User: The target is a Knr4/Smi1-like domain-containing protein from Planctomycetia, and the binder is a 73-residue minibinder.

Target sequence: MSNFKHRIDEIAAVLVDRGVVTRRDLVGCSPSEIEEIEKDVGVPLPDSYREFLARMGRDMGDFYRGTDITYRWLPGMTQAARELVQEDEADIELPADAIAFMMHQGYQFMFIRASEGSDPPVYYYMEMSGEFARKADHLTEFLFRVAHDEW

Starting design: DSIEEFNQEYPGAARLDYDDPDQVRAFVEAVLRFARRAGPSVRFILKRRLDRLLRRHPEQWPAFESEIDRFFA

Structure prediction before any mutation:
């Protein structure tokens, strides 16, 4: 059994300490909302992603504005990502167990894979690139780095 | 002119507030202004990006569908 609560708490604390959001701005998804997300993607959610959703997946205030990452935007995101790769006619395919968790304005996205462990690597796709780039070895590592970015 | 040049010239695009109709209008106008002076391959990518935004945010962008279609017709 993997426990990522402490690591996700650290990420949330960074966001609050930097003044990017208030503690009240971070709103987690309910258990039923997380089940809806899991049904939409059709594969089990990695433990670290499930914990992220539970802590701040419903609303993150002004953090990451302009990018679709919260519950409101997750339905259909993985399908939209699959369609983008198909429409680019790349020699690659989005894996069947992919979970797109972030999409910026329909032309770039990041995904994790259900088969790659409880805190899986993060992959990135830019429209027309023809490749998936590995952005981080672990989702919590990626989220921690993002929380330290300044705008 | 390239897509990267557009992104650099309009940094507000990175933090677009989809629920603010003035920001949405300003973004569409910036894209169309850039597309007017862009070559065919850049215009294709910009049209596709706008179409994807419409599909992903249908309640936020319905007022612009006809304008976008007319511009790229």
């Amino acid at each position: 059994m993997s426990n990522f609560k402490h690591r996700i708490d650290e990420i949330a604390a960074v966001l609050v300490d930097r003044g990017v959001v208030t503690r009240r701005d971070l709103v987690g998804c309910s258990p039923s909302e997380i089940e809806e997300i899991e049904k939409d993607v059709g594969v089990p959610l990695p433990d670290s992603y499930r914990e992220f959703l539970a802590r701040m997946g419903r609303d993150m205030g002004d953090f990451y504005r302009g990018t679709d990452i919260t519950y409101r935007w997750l339905p259909g995101m993985t399908q939209a990502a699959r369609e983008l790769v198909q429409e680019d006619e790349a020699d690659i395919e989005l894996p069947a167990d992919a979970i797109a968790f972030m999409m910026h304005q329909g032309y770039q996205f990041m995904f994790i894979r259900a088969s790659e462990g409880s805190d899986p690597p993060v992959y990135y796709y830019m429209e027309m690139s023809g490749e998936f780039a590995r952005k981080a070895d672990h989702l919590t590592e990626f989220l921690f780095r993002v929380a330290h970015d300044e705008w | 002119d390239s897509i990267e040049e557009f992104n650099q010239e309009y940094p507000g695009a990175a933090r677009l507030d989809y629920d603010d109709p003035d920001q949405v209008r300003a973004f569409v106008e910036a894209v169309l202004r850039f597309a007017r002076r862009a070559g065919p391959s850049v215009r294709f990518i910009l049209k596709r990006r706008l179409d994807r935004l419409l599909r992903r945010h249908p309640e936020q962008w319905p007022a612009f569908e006809s304008e976008i279609d007319r511009f790229f017709a």

How does the binder sit?

Reply: Its loop around residues 13 to 19 runs along the target's Arg65 and Gly66, with binder Asp19 pairing with target Arg72. On its third helix, Arg48, Arg49, Arg52 and Arg56 form salt bridges with the target's Asp88, Glu127, Glu87 and Asp68. All structures here are computed, as is every verdict on whether a swap helps, harms or preserves binding; nothing is measured. Each step is compared with the template, the best design so far.

User: What does F27L+R56A do?

Reply: It scores below the starting design, which stays the template. Binder Arg56 pairs with target Asp68, hydrogen-bonds to the backbone of Trp73 and Pro75, and rests against Met77, whereas alanine only grazes Trp73. In the binder's second helix, leucine also gives up Phe27's faint contact with target Gln105. The arginine looks like the larger loss, though the swaps are not separated.

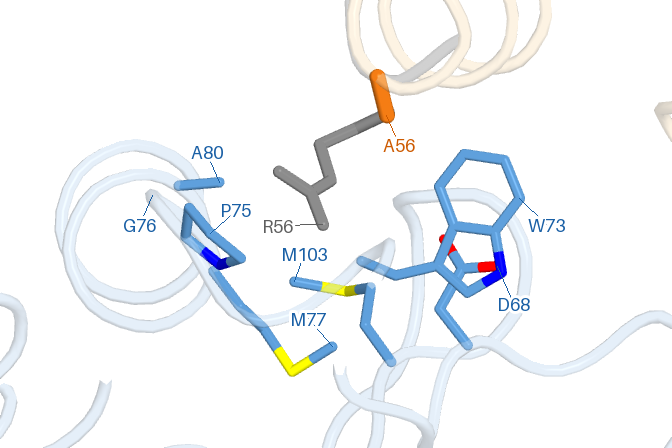
R56A near target Asp68, Trp73, Pro75 and Met77, with the old side chain gray, the new one orange and target residues blue. Throughout, dashed lines are the polar contacts of just the one model drawn; the text goes by what most predictions agree on, which may be fewer bonds.

User: And G12I+I45L?

Reply: The modelled interaction gets much stronger, and this becomes the template. Gly12, in the binder's loop, has no lasting contact, but isoleucine settles against the target's Tyr64, Thr67, His104, Gln108 and Trp151 and hydrogen-bonds to Thr67 through its backbone. On the third helix, Leu45 lies against target Glu127 and Met128, where isoleucine only brushes Glu127. Binder Asn7 and Tyr10 also gain hydrogen bonds, to target Tyr107 and His104 respectively. Both swaps plausibly help by burying more nonpolar surface.

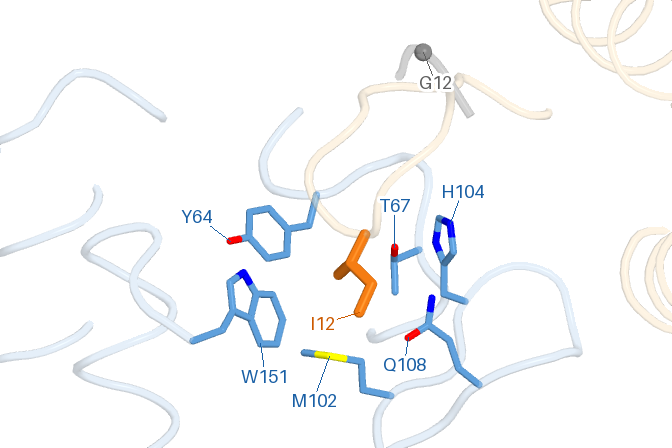
G12I among target Tyr64, Thr67, Met102, His104, Gln108 and Trp151, with the old binder laid onto the new pose.

User: How does N7I+L16Y fare?

Reply: It ranks far lower, so the template stands. Asn7, in the binder's first helix, rests on target Tyr107 and hydrogen-bonds to it; isoleucine has no polar side chain and loses touch. Binder Tyr16 gains a backbone bond to target Gly66, which Leu16 only skims, but Ala14 loses its own. Binder residues 10 and 12 also let go of target His104, suggesting that the loop loosens.

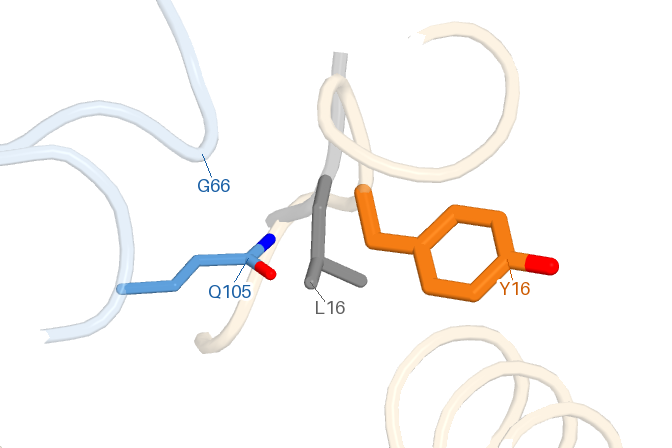
L16Y beside target Gly66 and Gln105.

User: What about Y10H+R15F?

Reply: It scores about level with the template and is not kept. Binder His10 preserves tyrosine's hydrogen bond to target His104, which comes from the backbone. Phe15, like arginine, leans on target Asp62, and it adds Arg65. Nearby, binder Leu16 and Asp17 gain bonds to Arg65 while Ala14 loses its bond to Gly66, so the changes may cancel.

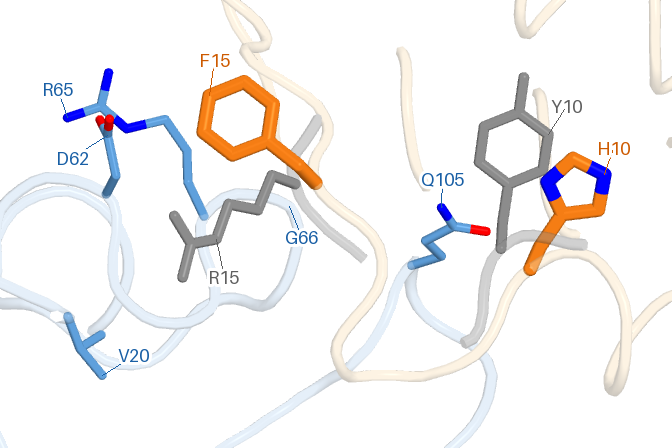
R15F and Y10H with target Val20, Asp62, Arg65, Gly66 and Gln105.

User: What comes of A13G+A14N+H57K?

Reply: It ranks higher and becomes the template. Binder Gly13 trades alanine's contact with target Tyr64 for a backbone bond to Thr67, previously made by Ile12, which now reaches Met102. Asn14 keeps the backbone bond to target Gly66 and also nestles against it. Just past the third helix, Lys57 stays against target Trp73 and turns histidine's hydrogen bond with Asp68 into a salt bridge, while binder Arg56 gives up that partner. Glycine's flexibility and lysine's charge could both contribute, but no swap is isolated.

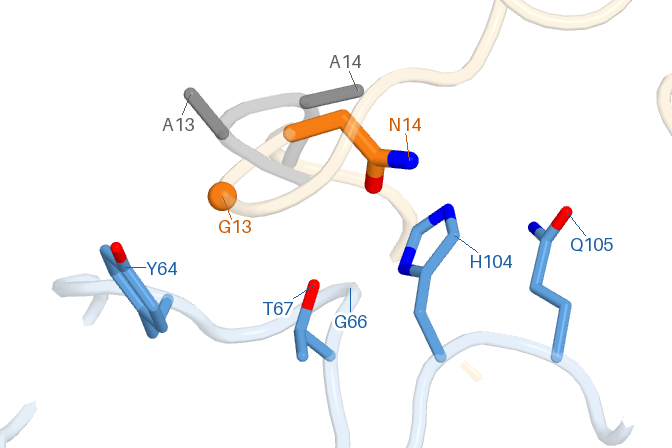
A14N and A13G with target Tyr64, Gly66, Thr67, His104 and Gln105.

User: And R15G+D17N?

Reply: The modelled interaction is essentially unchanged, and the template stays. Binder residue 15 bonds to target Arg65 through its backbone, which glycine can still do. Asn17 touches Arg65 more lightly than aspartate does, and binder Asn14 leaves target Gly66, while Ile12 regains Thr67. Neither replaced side chain seems essential.

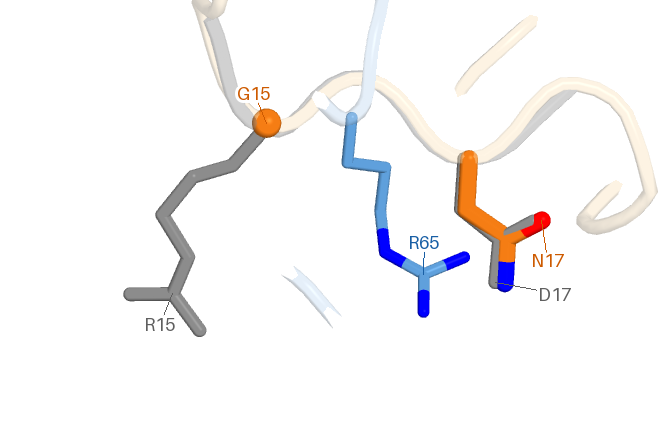
R15G and D17N beside target Arg65.

User: What happens with I12S+Y18F?

Reply: It scores far below the template and is dropped. Small, polar serine keeps none of binder Ile12's contacts in the hollow around target Tyr64, Met102 and Trp151. Binder Asn7, Tyr10 and Gly13 lose their hydrogen bonds too, as though Ile12 holds that stretch in place. In the same loop, Phe18 still touches target Gly66 and Gln105 but lacks the hydroxyl to bond with Gln105.

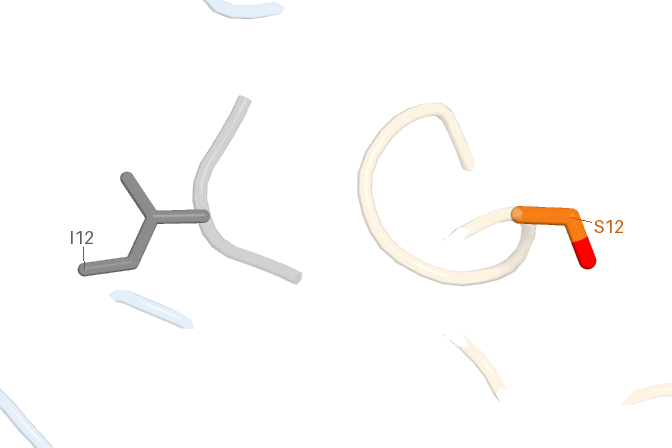
I12S with the old binder laid onto the new pose and no target residue close enough to draw.

User: How about R15G+L32F+A38S?

Reply: It ranks about the same, leaving the template in place. Binder Gly15 again keeps a backbone bond to target Arg65, and Asn14 again leaves Gly66. Binder Ile12 exchanges target Met102 for Thr67. Position 32, in the second helix, and position 38, in a loop, stay clear of the target before and after.

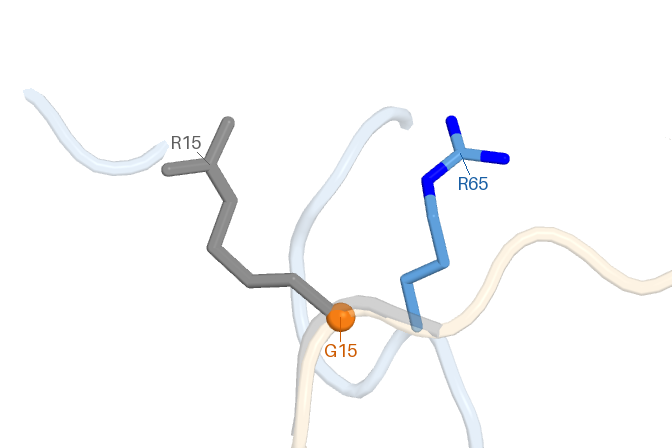
R15G beside target Arg65.

User: What does N7L+L16D+F27L give?

Reply: A far lower rank, so it is discarded. The variant cannot be placed reliably on the target, leaving only the old contacts as a guide. In the template, binder Asn7 bonds to target Tyr107, Leu16 pairs backbones with Gly66, and Phe27 rests on Gln105. Leucine cannot supply Asn7's side-chain bond, and Asp16 would bring negative charge near target Asp68, but the cause is uncertain.

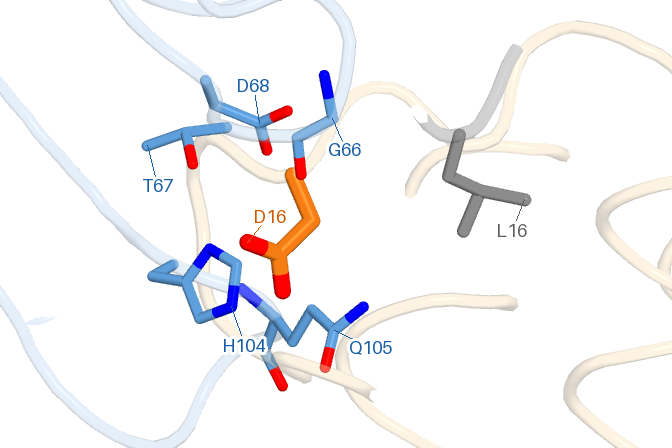
L16D near target Gly66, Thr67, Asp68, His104 and Gln105, with the variant laid onto the earlier design's pose.

User: And P11L+N14Y+R49A?

Reply: This scores far below the template, which is retained. Again no dependable placement emerges. Alanine cannot reproduce binder Arg49's salt bridge with target Glu127 or its reach to Tyr107. Replacing Pro11, which skims target Thr67 and His104, may relax the loop, and tyrosine may crowd the spot where Asn14 meets target Gly66. All of this is inference.

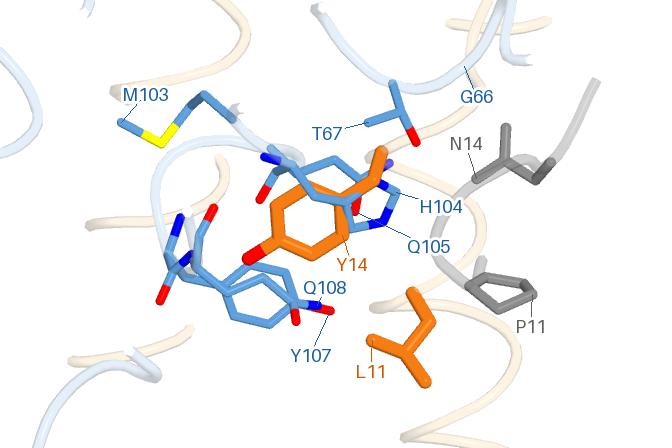
N14Y and P11L near target Gly66, Thr67, His104, Gln105 and Tyr107, with the variant laid onto the earlier design's pose.

User: Where does I12E+Y18F land?

Reply: Far below the template, and it is set aside. Binder Glu12 stays out of the hollow that isoleucine fills, probably because a polar side chain suits that largely nonpolar site poorly. Phe18 only brushes target Gly66 and Gln105, without tyrosine's hydrogen bond, and binder Asn14 and Arg15 lose their backbone bonds. Since Y18F also accompanies I12S, its own cost is unknown.

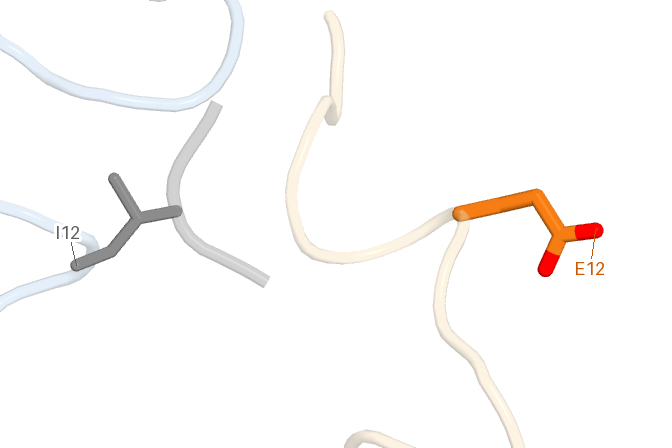
I12E with the old binder laid onto the new pose and no target residue near enough to show.

User: What about Y10K+R48M+Q60N?

Reply: It ranks much lower and is not adopted. Its position on the target is unresolved. Binder Arg48 pairs with the target's Glu87, Asp88 and Glu127, an acidic cluster that neutral methionine cannot satisfy. Binder Tyr10 bonds through its backbone to target His104, and Gln60, in a loop, only grazes Arg72 and Trp73. The lost charge is a likely cause, though Lys10 may share the responsibility.

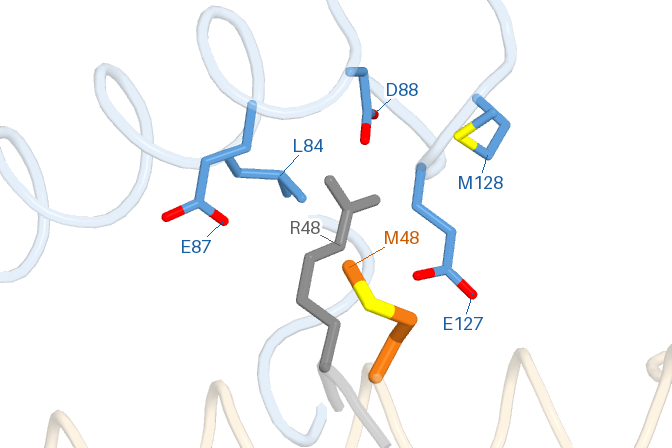
R48M with target Leu84, Glu87, Asp88, Glu127 and Met128.

User: How does I12S+R56M+R70A do?

Reply: The modelled interaction gets much weaker, so the template holds. Binder Ser12 again vacates the hollow, and Asn7, Tyr10 and Gly13 lose the same bonds as before, now with Tyr18 intact. That points to position 12. Binder Met56 gives up arginine's bonds to the backbone of target Trp73 and Pro75 and lies against Met103 and Gly106. Position 70, in the binder's fourth helix, is off the interface either way.

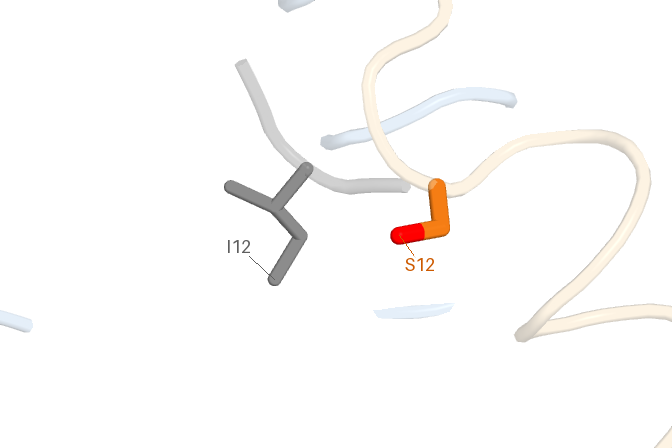
I12S, with the old binder laid onto the new pose and no target residue within drawing range.

User: And I12F+L16V?

Reply: It scores below the template and is not carried forward. Binder Phe12 does occupy the hollow, keeping the target's Met102, His104, Gln108 and Trp151 and exchanging Tyr64 for Thr67 and Tyr124. Val16 loses leucine's backbone bond to target Gly66, and binder Arg15 loses its bond to Arg65. Either the larger ring or valine's branching near the backbone could be shifting the loop.

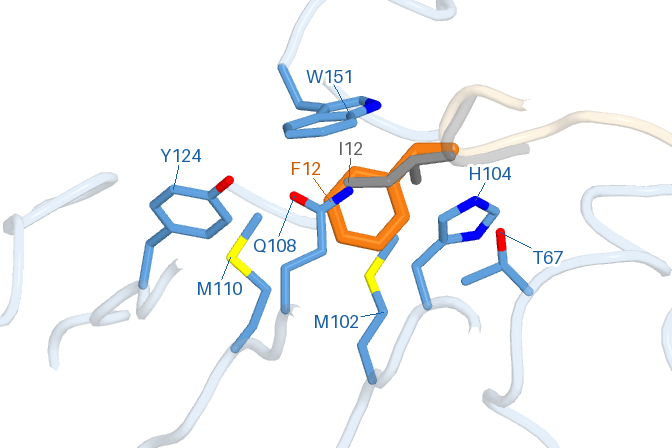
I12F among target Thr67, Met102, His104, Gln108, Met110, Tyr124 and Trp151.

User: What is the result of F27K+Q60E?

Reply: It ranks far lower, and the template is unchanged. Binder Lys27 hydrogen-bonds to target Gln105 where phenylalanine rests against it, and Glu60 loses glutamine's light touch on target Arg72 and Trp73. Binder Asn7 leaves target Tyr107 and Asn14 loses its bond to Gly66, though other loop bonds form. These exchanges do not clearly explain so large a drop; Phe27 may also support the binder's fold.

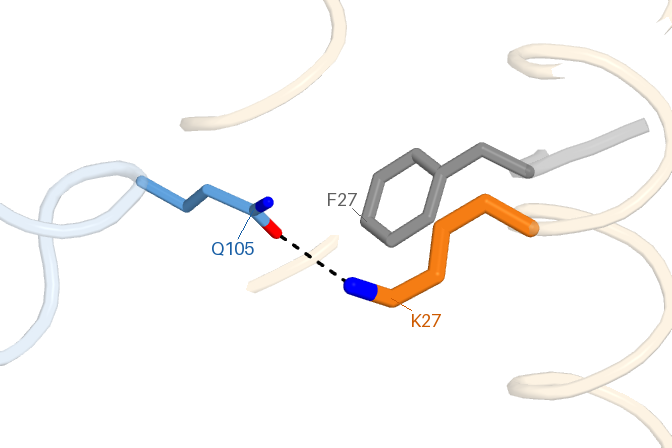
F27K beside target Gln105.

User: How does Y10T+L53I compare?

Reply: The modelled interaction gets far weaker, and the swaps are not kept. Binder Thr10 loses the backbone bond to target His104, while Asn7 leaves Tyr107 and Ile12 leaves Tyr64. On the third helix, Ile53 touches target Gln105 as leucine does. Since histidine keeps the His104 bond, a ring at position 10 may help position the loop, although Ile53 could contribute to the drop.

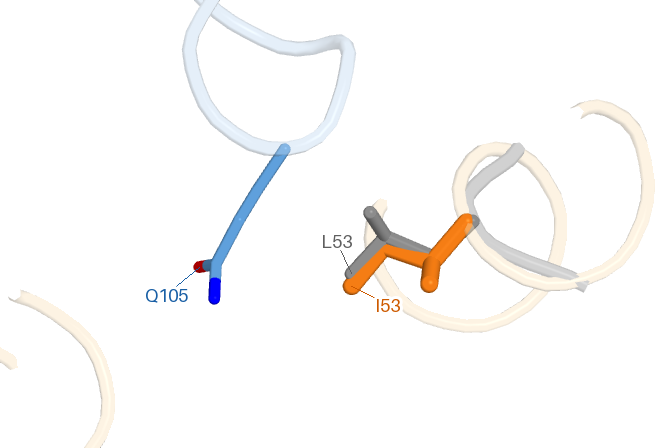
L53I beside target Gln105.

User: Which design is best overall, and what does this target want?

Reply: The best carries G12I+A13G+A14N+I45L+H57K. It scores far above the start and its interface is predicted with confidence, though real binding is unknown.

Final design: DSIEEFNQEYPIGNRLDYDDPDQVRAFVEAVLRFARRAGPSVRFLLKRRLDRLLRRKPEQWPAFESEIDRFFA

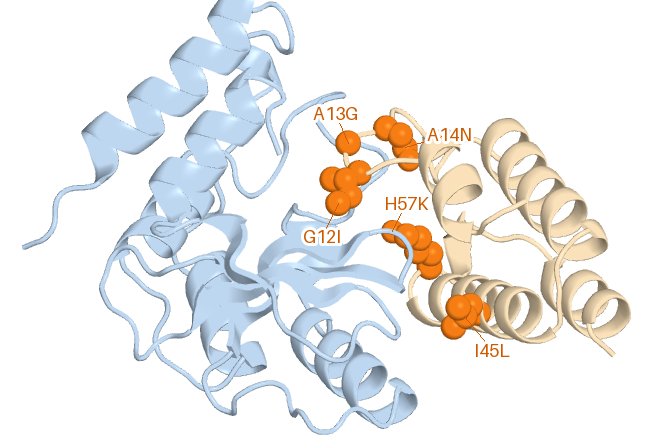
The whole final complex, with the target pale blue, the binder pale orange and side chains that differ from the start as orange spheres.

The predictions favor a hydrophobic side chain at binder position 12, with isoleucine the best seen, in the hollow lined by the target's Tyr64, Met102, His104, Gln108 and Trp151. Around it they favor Asn7 against target Tyr107, a ring at position 10, and a loop with Gly13, Asn14 and Leu16 whose backbone bonds to target Arg65, Gly66 and Thr67. Binder Tyr18 and Phe27 meet target Gln105.

On the third helix, they favor Leu45 against target Met128, arginines at 48, 49 and 52 facing the target's Glu87, Asp88 and Glu127, and Arg56 bonding to the backbone of Trp73 and Pro75. Binder Lys57 follows, pairing with target Asp68.

Binder position 15 appears tolerant, as do 17, 32 and 38 for the swaps tried. The predictions argue against small or charged residues at 12, nonpolar ones at 7, removing the arginines at 48, 49 or 56, and replacing Leu16 or Phe27. Because every step combines swaps, these single-position preferences remain inferences.